Side-chain replacements in a minibinder against the NudC Nudix domain

The starting design is a helical minibinder of 67 residues, modelled with its first helix lying against the Nudix hydrolase domain of NudC, the NAD-capped RNA hydrolase of Stutzerimonas stutzeri. None of these binders has been made or assayed, so all structures and binding effects are predictions.

Target sequence: PRLSPSMIVLVTRGDELLLARSPRFAPGVYSTLAGYVEPGESVEQCVAREVREEVGVDIHPPQYIASQGWPFPHSLMLGFHAEYAGGEIVPQPEEIEDARWFHIDNLPALPARQSIARYLIELY

Starting binder: NTEKRNRKVLIEYFANMGDDEDPEIRKWLGKIARAIERGEDLSEYKRIMHEKFPDDPDLHFMLSNLR

Backbone model:
């Protein structure tokens, strides 16, 4: 295939959301974590691996929420919620400019209203 | 490497901006996505997309992050 499947995950801890930003985001905007599925792993394994790689925390098994298909190229992004299971946030410096827990009543600037990232956040 | 970085830029864009209803933008996103997959030089794709879609700042920002 020309593109690998991808995932996007909102990591939660009670009334708090783990949100992060890359250096490539507009100033002040935070979002959920995303990454490509690599050969030989399941999507669930990819979710746990990407969360650990990018922000250093462990999660309980993720819950599938929704997917988004793009008509060009044929690609599929699978969206999840996952409960925090342990560890301290340690952002991977090449990918994550800042990552932290935000209370649901005090969220930062968020992605576009129609995005899957926004959907995962608002559904929680 | 460059391909891995460019692929990450693209999925962040899709994840944060949603699907675009403009068929012409969809077409060119597909073209540049395939070029990234093939490791092609992106300069011409970026130039054309900047010219065709001058009033889309989110698109221009994403294109500026592609190497």
């Amino acid at each position: 295939p020309r593109l690998s499947p991808s995932m996007i995950v909102l990591v939660t801890r009670g009334d708090e959301l783990l949100l992060a930003r890359s250096p490539r985001f507009a100033p002040g905007v935070y979002s959920t974590l995303a990454g490509y599925v690599e050969p030989g792993e399941s999507v669930e394994q990819c979710v746990a691996r990407e969360v650990r790689e990018e922000v250093g925390v462990d999660i309980h098994p993720p819950q599938y929420i929704a997917s988004q298909g793009w008509p060009f190229p044929h690609s599929l992004m699978l969206g999840f919620h996952a409960e925090y299971a342990g560890g301290e946030i340690v952002p991977q410096p090449e990918e994550i400019e800042d990552a932290r827990w935000f209370h649901i009543d005090n969220l930062p600037a968020l992605p576009a209203r129609q995005s899957i990232a926004r959907y995962l956040i608002e559904l929680y | 490497n460059t391909e891995k970085r460019n692929r990450k830029v693209l999925i962040e864009y899709f994840a944060n901006m949603g699907d675009d209803e403009d068929p012409e933008i969809r077409k060119w996103l597909g073209k540049i996505a395939r070029a990234i997959e093939r490791g092609e030089d992106l300069s011409e794709y970026k130039r054309i997309m900047h010219e065709k879609f001058p009033d889309d700042p989110d698109l221009h920002f994403m294109l500026s992050n592609l190497r």

Along helix 1, binder Lys8 forms a salt bridge with target Glu54, Ile11 rests on target Ala34, Gly35 and Tyr36, and Phe14 meets target Trp70. Binder Ala15 and Asn16 make backbone hydrogen bonds to target Ala117 and Ala112. Helix 2 lies by the target loop containing Pro71 and Pro73, and helix 4 by target Arg24 and Phe25. This design is the initial running best, and each variant is built on and compared with the running best of the moment.

The first variant changes binder Asp19 to Leu, at a loop position that only grazes target Gln68 and Trp70. The predicted effect is neutral, so Asp stays. Leucine settles against both residues, but the added contact seems to count for little.

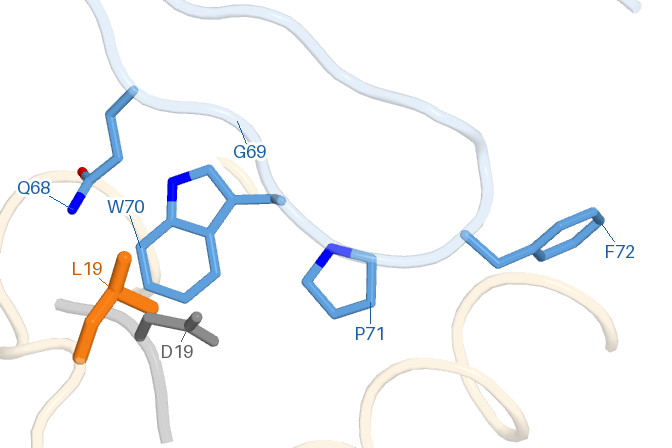
Asp19 to Leu, with the old side chain in gray, the new one in orange and target residues, including Gln68 and Trp70, in blue. The close-ups each come from a single predicted structure, whose polar contacts are dashed; some don't hold up in repeat predictions, and the text doesn't count them.

Binder Glu12 to Arg reverses a charge in helix 1. The glutamate hydrogen-bonds to target Ser22, pairs with Arg24 and touches Phe25, while lying near the like-charged Glu95. Predicted binding is about the same, and Glu is retained. Arginine pairs with target Glu54 and Glu95 instead, so one polar network probably substitutes for another.

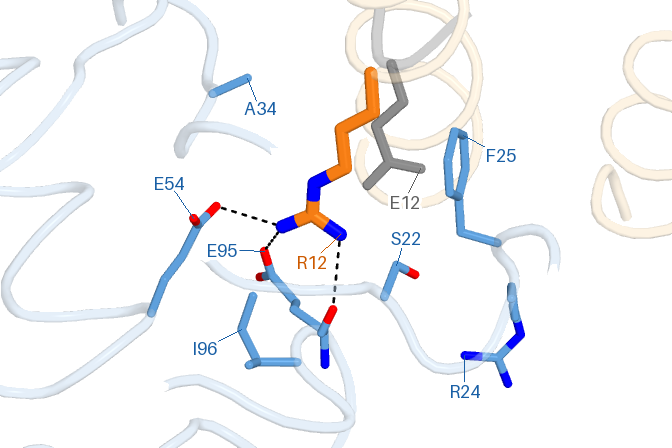
Glu12 to Arg among target Ser22, Arg24, Glu54 and Glu95.

In the binder's loop, Gly18 to His adds a side chain within marginal reach of target Gln68, Trp70, Gln114 and Ser115. This leaves predicted binding essentially unchanged and is not kept. Histidine leans on Gln114, apparently too peripheral a contact to matter.

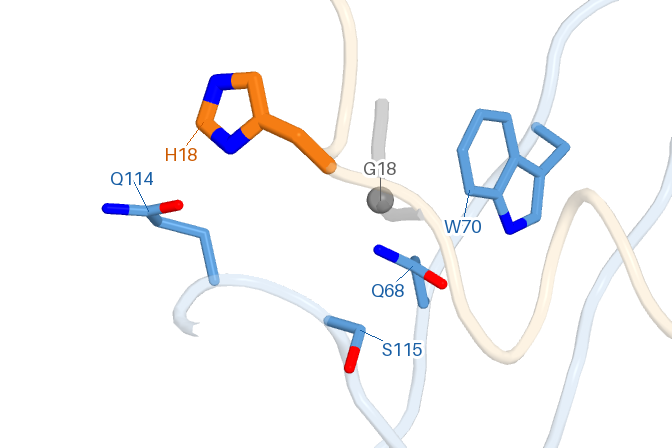
Gly18 to His near target Gln68, Trp70, Gln114 and Ser115.

Binder Phe14 to Gly removes the helix 1 ring that rests on target Trp70. The predicted effect is strongly positive, and this becomes the running best. Glycine itself hardly reaches the target, but the backbone of binder Leu10 now hydrogen-bonds to Trp70, and binder Tyr13 lies against that tryptophan. The phenylalanine probably kept the helix from seating closely, a cost that outweighs glycine's usual drawback in a helix.

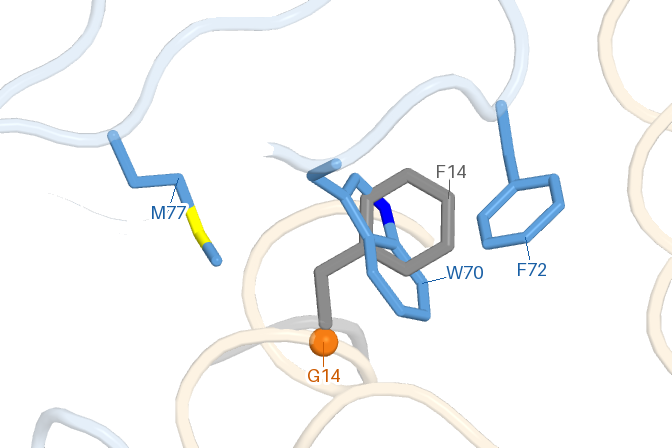
Phe14 to Gly beside target Trp70, Phe72 and Met77.

Binder Asn16 to Tyr replaces an amide that hydrogen-bonds to target Ser31 and touches Pro111. The replacement is predicted to impair binding. Tyrosine keeps the backbone bond to target Ala112, adds one to Ser115 and contacts Phe25, Ser31 and Ala117. These gains likely fail to repay the lost Ser31 hydrogen bond and Pro111 contact.

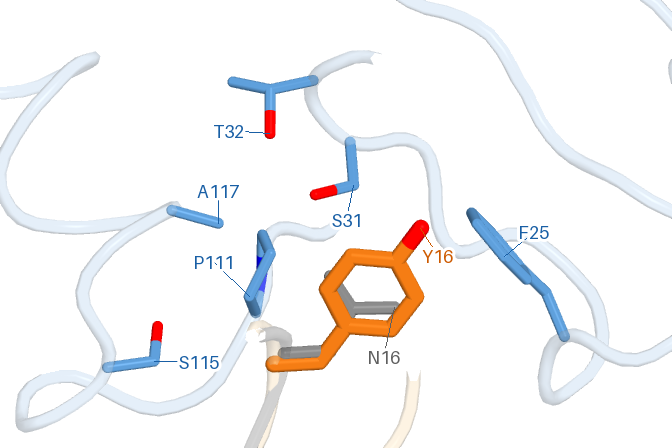
Asn16 to Tyr with target Phe25, Ser31, Pro111 and Ala117.

Next, binder Ile11 to Trp enlarges a residue that now sits on target Tyr36. Here the predicted effect is negative. The indole hydrogen-bonds to target Ser6 and touches Ala34, Tyr36 and Met77, but binder Arg7 leaves Tyr36 and binder Lys8 loses its bond to the Ala34 backbone. The bulk appears to displace useful neighbours.

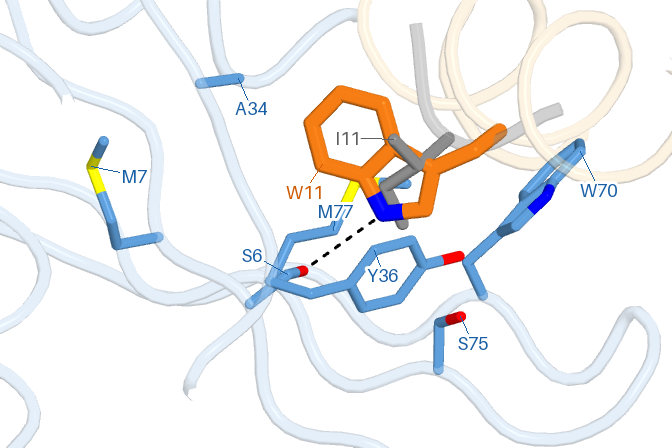
Ile11 to Trp facing target Ser6, Ala34, Tyr36 and Met77.

On helix 2, binder Arg26 to Phe alters a side chain lying against target Phe72. It is predicted to impair binding severely. The ring moves onto target Trp70, and the contacts that binder Leu10 and Tyr13 made there disappear. Phenylalanine probably competes for the tryptophan and undoes the seating that Gly14 allows.

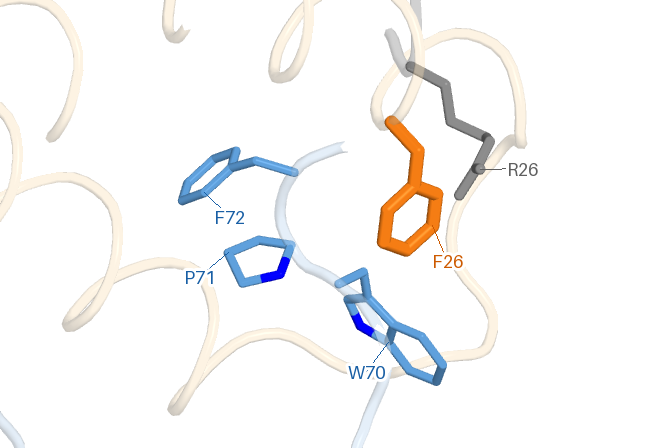
Arg26 to Phe next to target Trp70, Pro71 and Phe72.

Binder Phe61 to Arg changes a helix 4 residue that covers target Arg24, Phe25 and Ala26. This is predicted to improve binding, and Arg61 joins Gly14 in the running best. Arginine retains only the Phe25 and Ala26 contacts, and binder Asn65 loses a hydrogen bond to the Arg24 backbone, so the contacts do not explain the gain. A long chain with a charged tip may suit a partly exposed site.

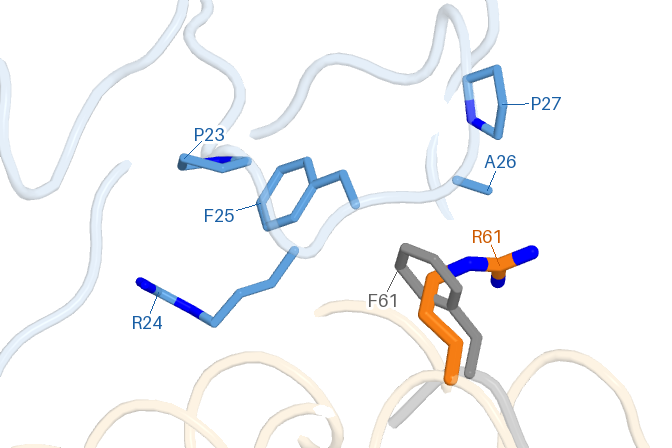
Phe61 to Arg along target Arg24, Phe25 and Ala26.

One variant combines binder Arg7 to Gly with Glu37 to Trp. Arg7 rests on target Tyr36, while Glu37 makes a salt bridge to target Arg2 and a hydrogen bond to His74. Together their predicted effect is negative. Gly7 gains a backbone bond to Tyr36, and Trp37 touches His74 without either polar link. Losing those links or loosening helix 1 could be responsible, but the pair cannot be separated.

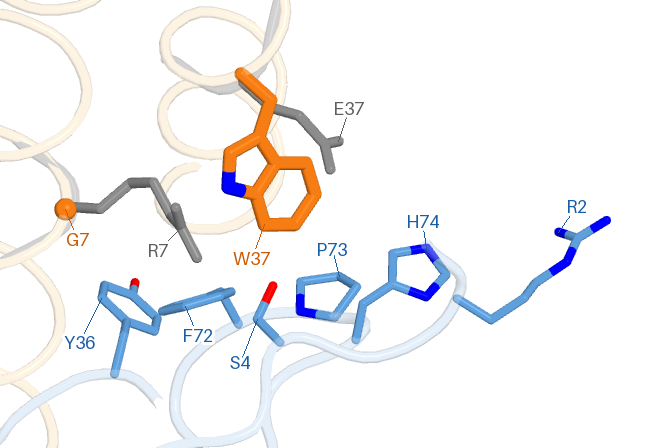
Arg7 to Gly and Glu37 to Trp with target Arg2, Tyr36 and His74.

Binder Arg34 to Lys comes with Asn65 to Gln, at positions that respectively skim target Pro73 and contact target Arg24. The pair is predicted to impair binding. Both new residues keep the old contacts, and the only loss is between binder Glu12 and target Phe25, which leaves the result largely unexplained.

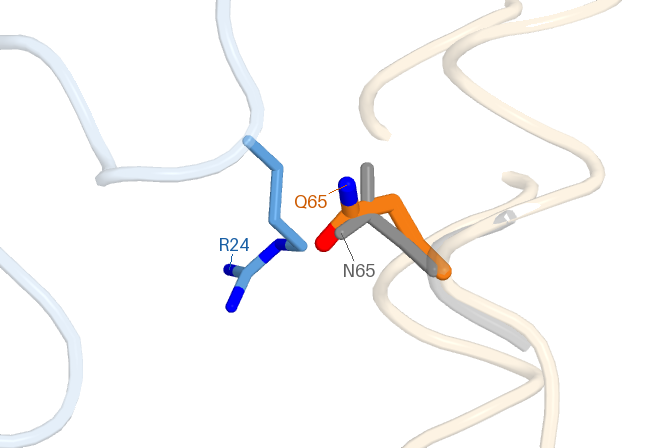
Asn65 to Gln beside target Arg24.

Binder Leu29 to Ile and Ala33 to Tyr are made together in helix 2, where both old residues touch target Phe72 and the alanine also meets Pro73. The predicted effect is negative. Ile29 shifts to target Trp70 and Pro71, while Tyr33 hydrogen-bonds to target Ser4 and contacts Pro71, His74 and Ser75. Binder Glu37 loses its links to target Arg2 and His74, suggesting that the pair pushes the helix out of position.

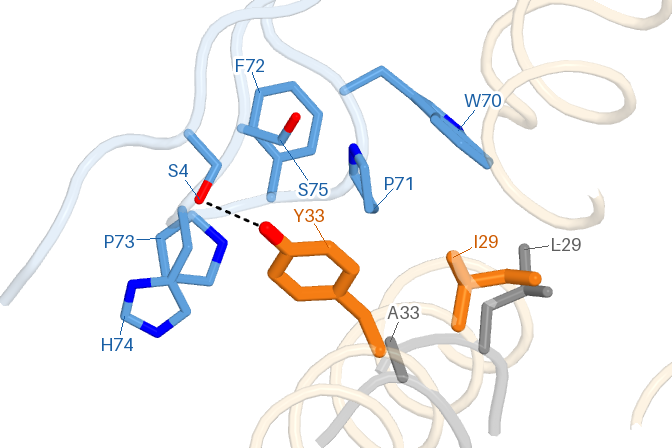
Leu29 to Ile and Ala33 to Tyr by target Ser4 and the stretch from Trp70 to Ser75.

Binder Asn16 to Arg again replaces the partner of target Ser31 and Pro111. This variant is predicted to impair binding. Arginine lies against target Phe25 and Ser31 and makes backbone bonds to Ala112 and Ser115. Like tyrosine, it gives up the Ser31 hydrogen bond and the Pro111 contact, which points to a specific fit for the small amide.

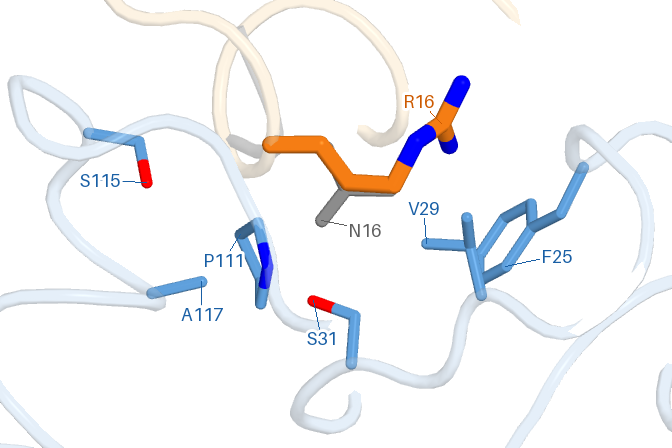
Asn16 to Arg near target Phe25, Ser31, Pro111 and Ser115.

With binder Asp19 to Ile, a branched hydrophobe replaces an acid that brushes target Gln68, Trp70, Pro71 and Phe72. No appreciable change in binding is predicted, and Asp remains. Isoleucine reaches Trp70 as leucine did, so the position seems tolerant but unrewarding.

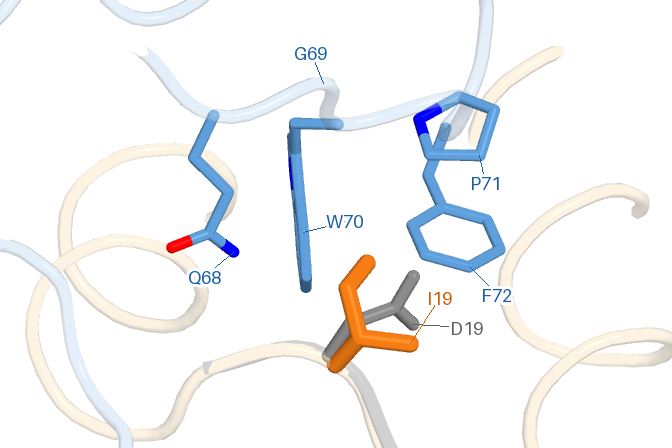
Asp19 to Ile alongside target Gln68, Trp70 and Phe72.

Binder Arg61 to Glu flips the charge of the residue on target Phe25 and Ala26. Its predicted effect is negative. Glutamate makes only glancing contact with that loop and forms no salt bridge with target Arg24. It may be too short to cover the surface that phenylalanine and arginine both reach.

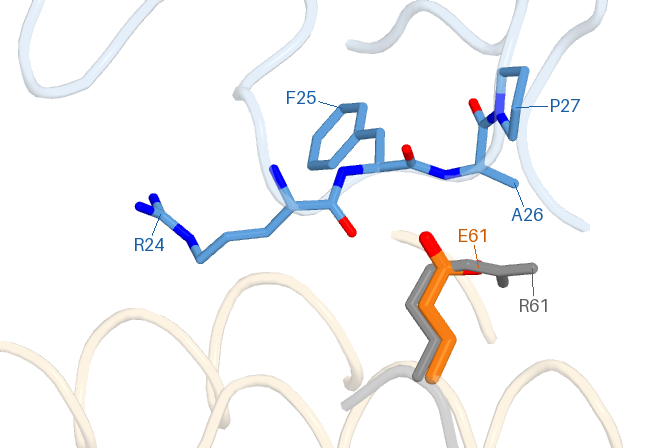
Arg61 to Glu opposite target Arg24, Phe25 and Ala26.

Binder Gly14 to Leu puts a side chain where glycine scarcely touches target Gln68, Trp70 and Met77. The predicted effect is strongly negative. Leucine takes up contact with Trp70, binder Tyr13 loses it, and binder Ala15 slips from target Ile8 to Met77. This resembles the Phe14 arrangement and supports the idea that bulk here props the helix away.

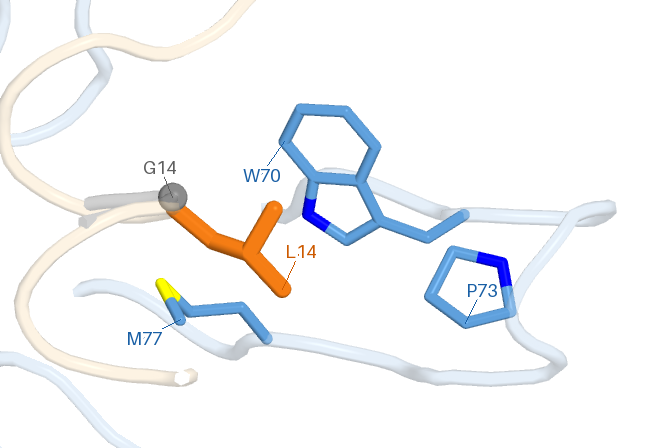
Gly14 to Leu with target Trp70, Pro73 and Met77.

Another variant pairs binder Ile11 to Leu with Asp20 to Pro. Ile11 now contacts target Ser6, Tyr36 and Met77, whereas Asp20, in the loop, has no consistent partner. The combination is predicted to improve binding, and both replacements enter the running best. Leu11 adds target Ala34 and Gly35 to the old contacts, Pro20 rests on target Trp70 and Phe72, and the binder Gly14 backbone bonds to target Gln68. A better fit at 11 and a stiffer loop against the aromatic rings are both plausible, but neither is isolated.

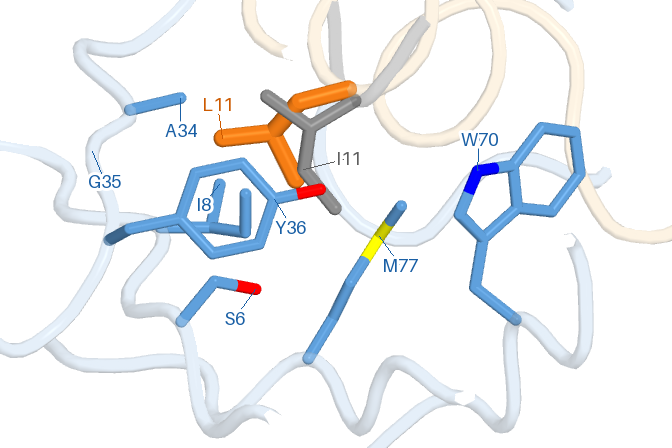
Ile11 to Leu among target Ser6, Ala34, Gly35, Tyr36 and Met77.

Binder Gly14 to Tyr is combined with Asn16 to Tyr. The glycine backbone bonds to target Gln68, and the asparagine engages target Ser31, Pro111 and Ala112. This pair is predicted to impair binding greatly. Tyr14 bonds to the backbone of target Gln68 and Trp70 and also reaches Ser75 and Met77, while Tyr16 keeps Pro111 and Ala112 but loses Ser31. Binder Ala15 parts from target Ile8 and Ser115. Given the earlier variants at these positions, both replacements may contribute.

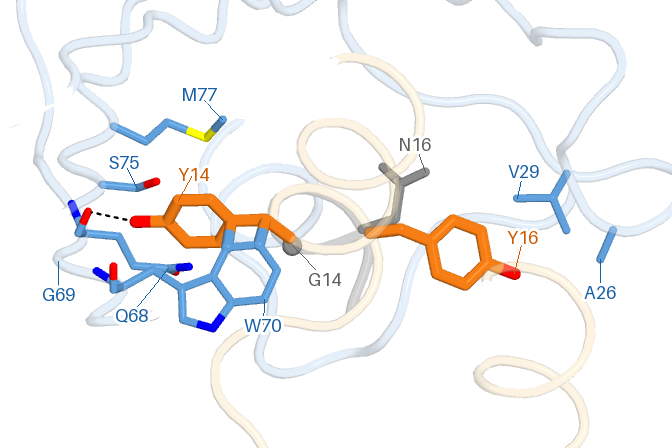
Gly14 to Tyr and Asn16 to Tyr near target Val29, Gln68, Trp70 and Met77.

The best design overall carries Ile11 to Leu, Phe14 to Gly, Asp20 to Pro and Phe61 to Arg. Its predicted binding is far better than that of the start, and its interface is modelled with confidence.

Final binder: NTEKRNRKVLLEYGANMGDPEDPEIRKWLGKIARAIERGEDLSEYKRIMHEKFPDDPDLHRMLSNLR

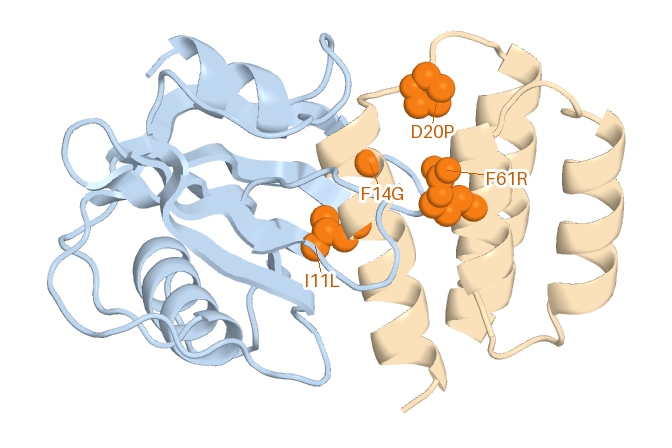
The final complex, with the target in pale blue, the binder in pale orange and the side chains that differ from the start as orange spheres.

The predictions favor a binder whose first helix seats closely on this target. Above all, that means glycine at binder position 14, leaving target Trp70 free to meet binder Tyr13. They also favor a medium aliphatic residue at 11, against target Tyr36 and Met77, and asparagine at 16 to hydrogen-bond with target Ser31. Binder Lys8 pairs with target Glu54 and Glu95, and binder Ala15 sits on target Ile8, though neither binder residue is varied here.

Around that core, the predictions prefer arginine at binder position 61. They are consistent with Pro20, Leu29 and Ala33 against target Phe72, and with Glu37 facing target Arg2 and His74, although that evidence comes from paired replacements. Binder positions 12, 18 and 19 tolerate the changes tried without benefiting. The things to avoid are bulk at 14 and 16, tryptophan at 11, phenylalanine at 26 and glutamate at 61. In these models, a larger side chain often gains contacts of its own while costing its neighbours theirs.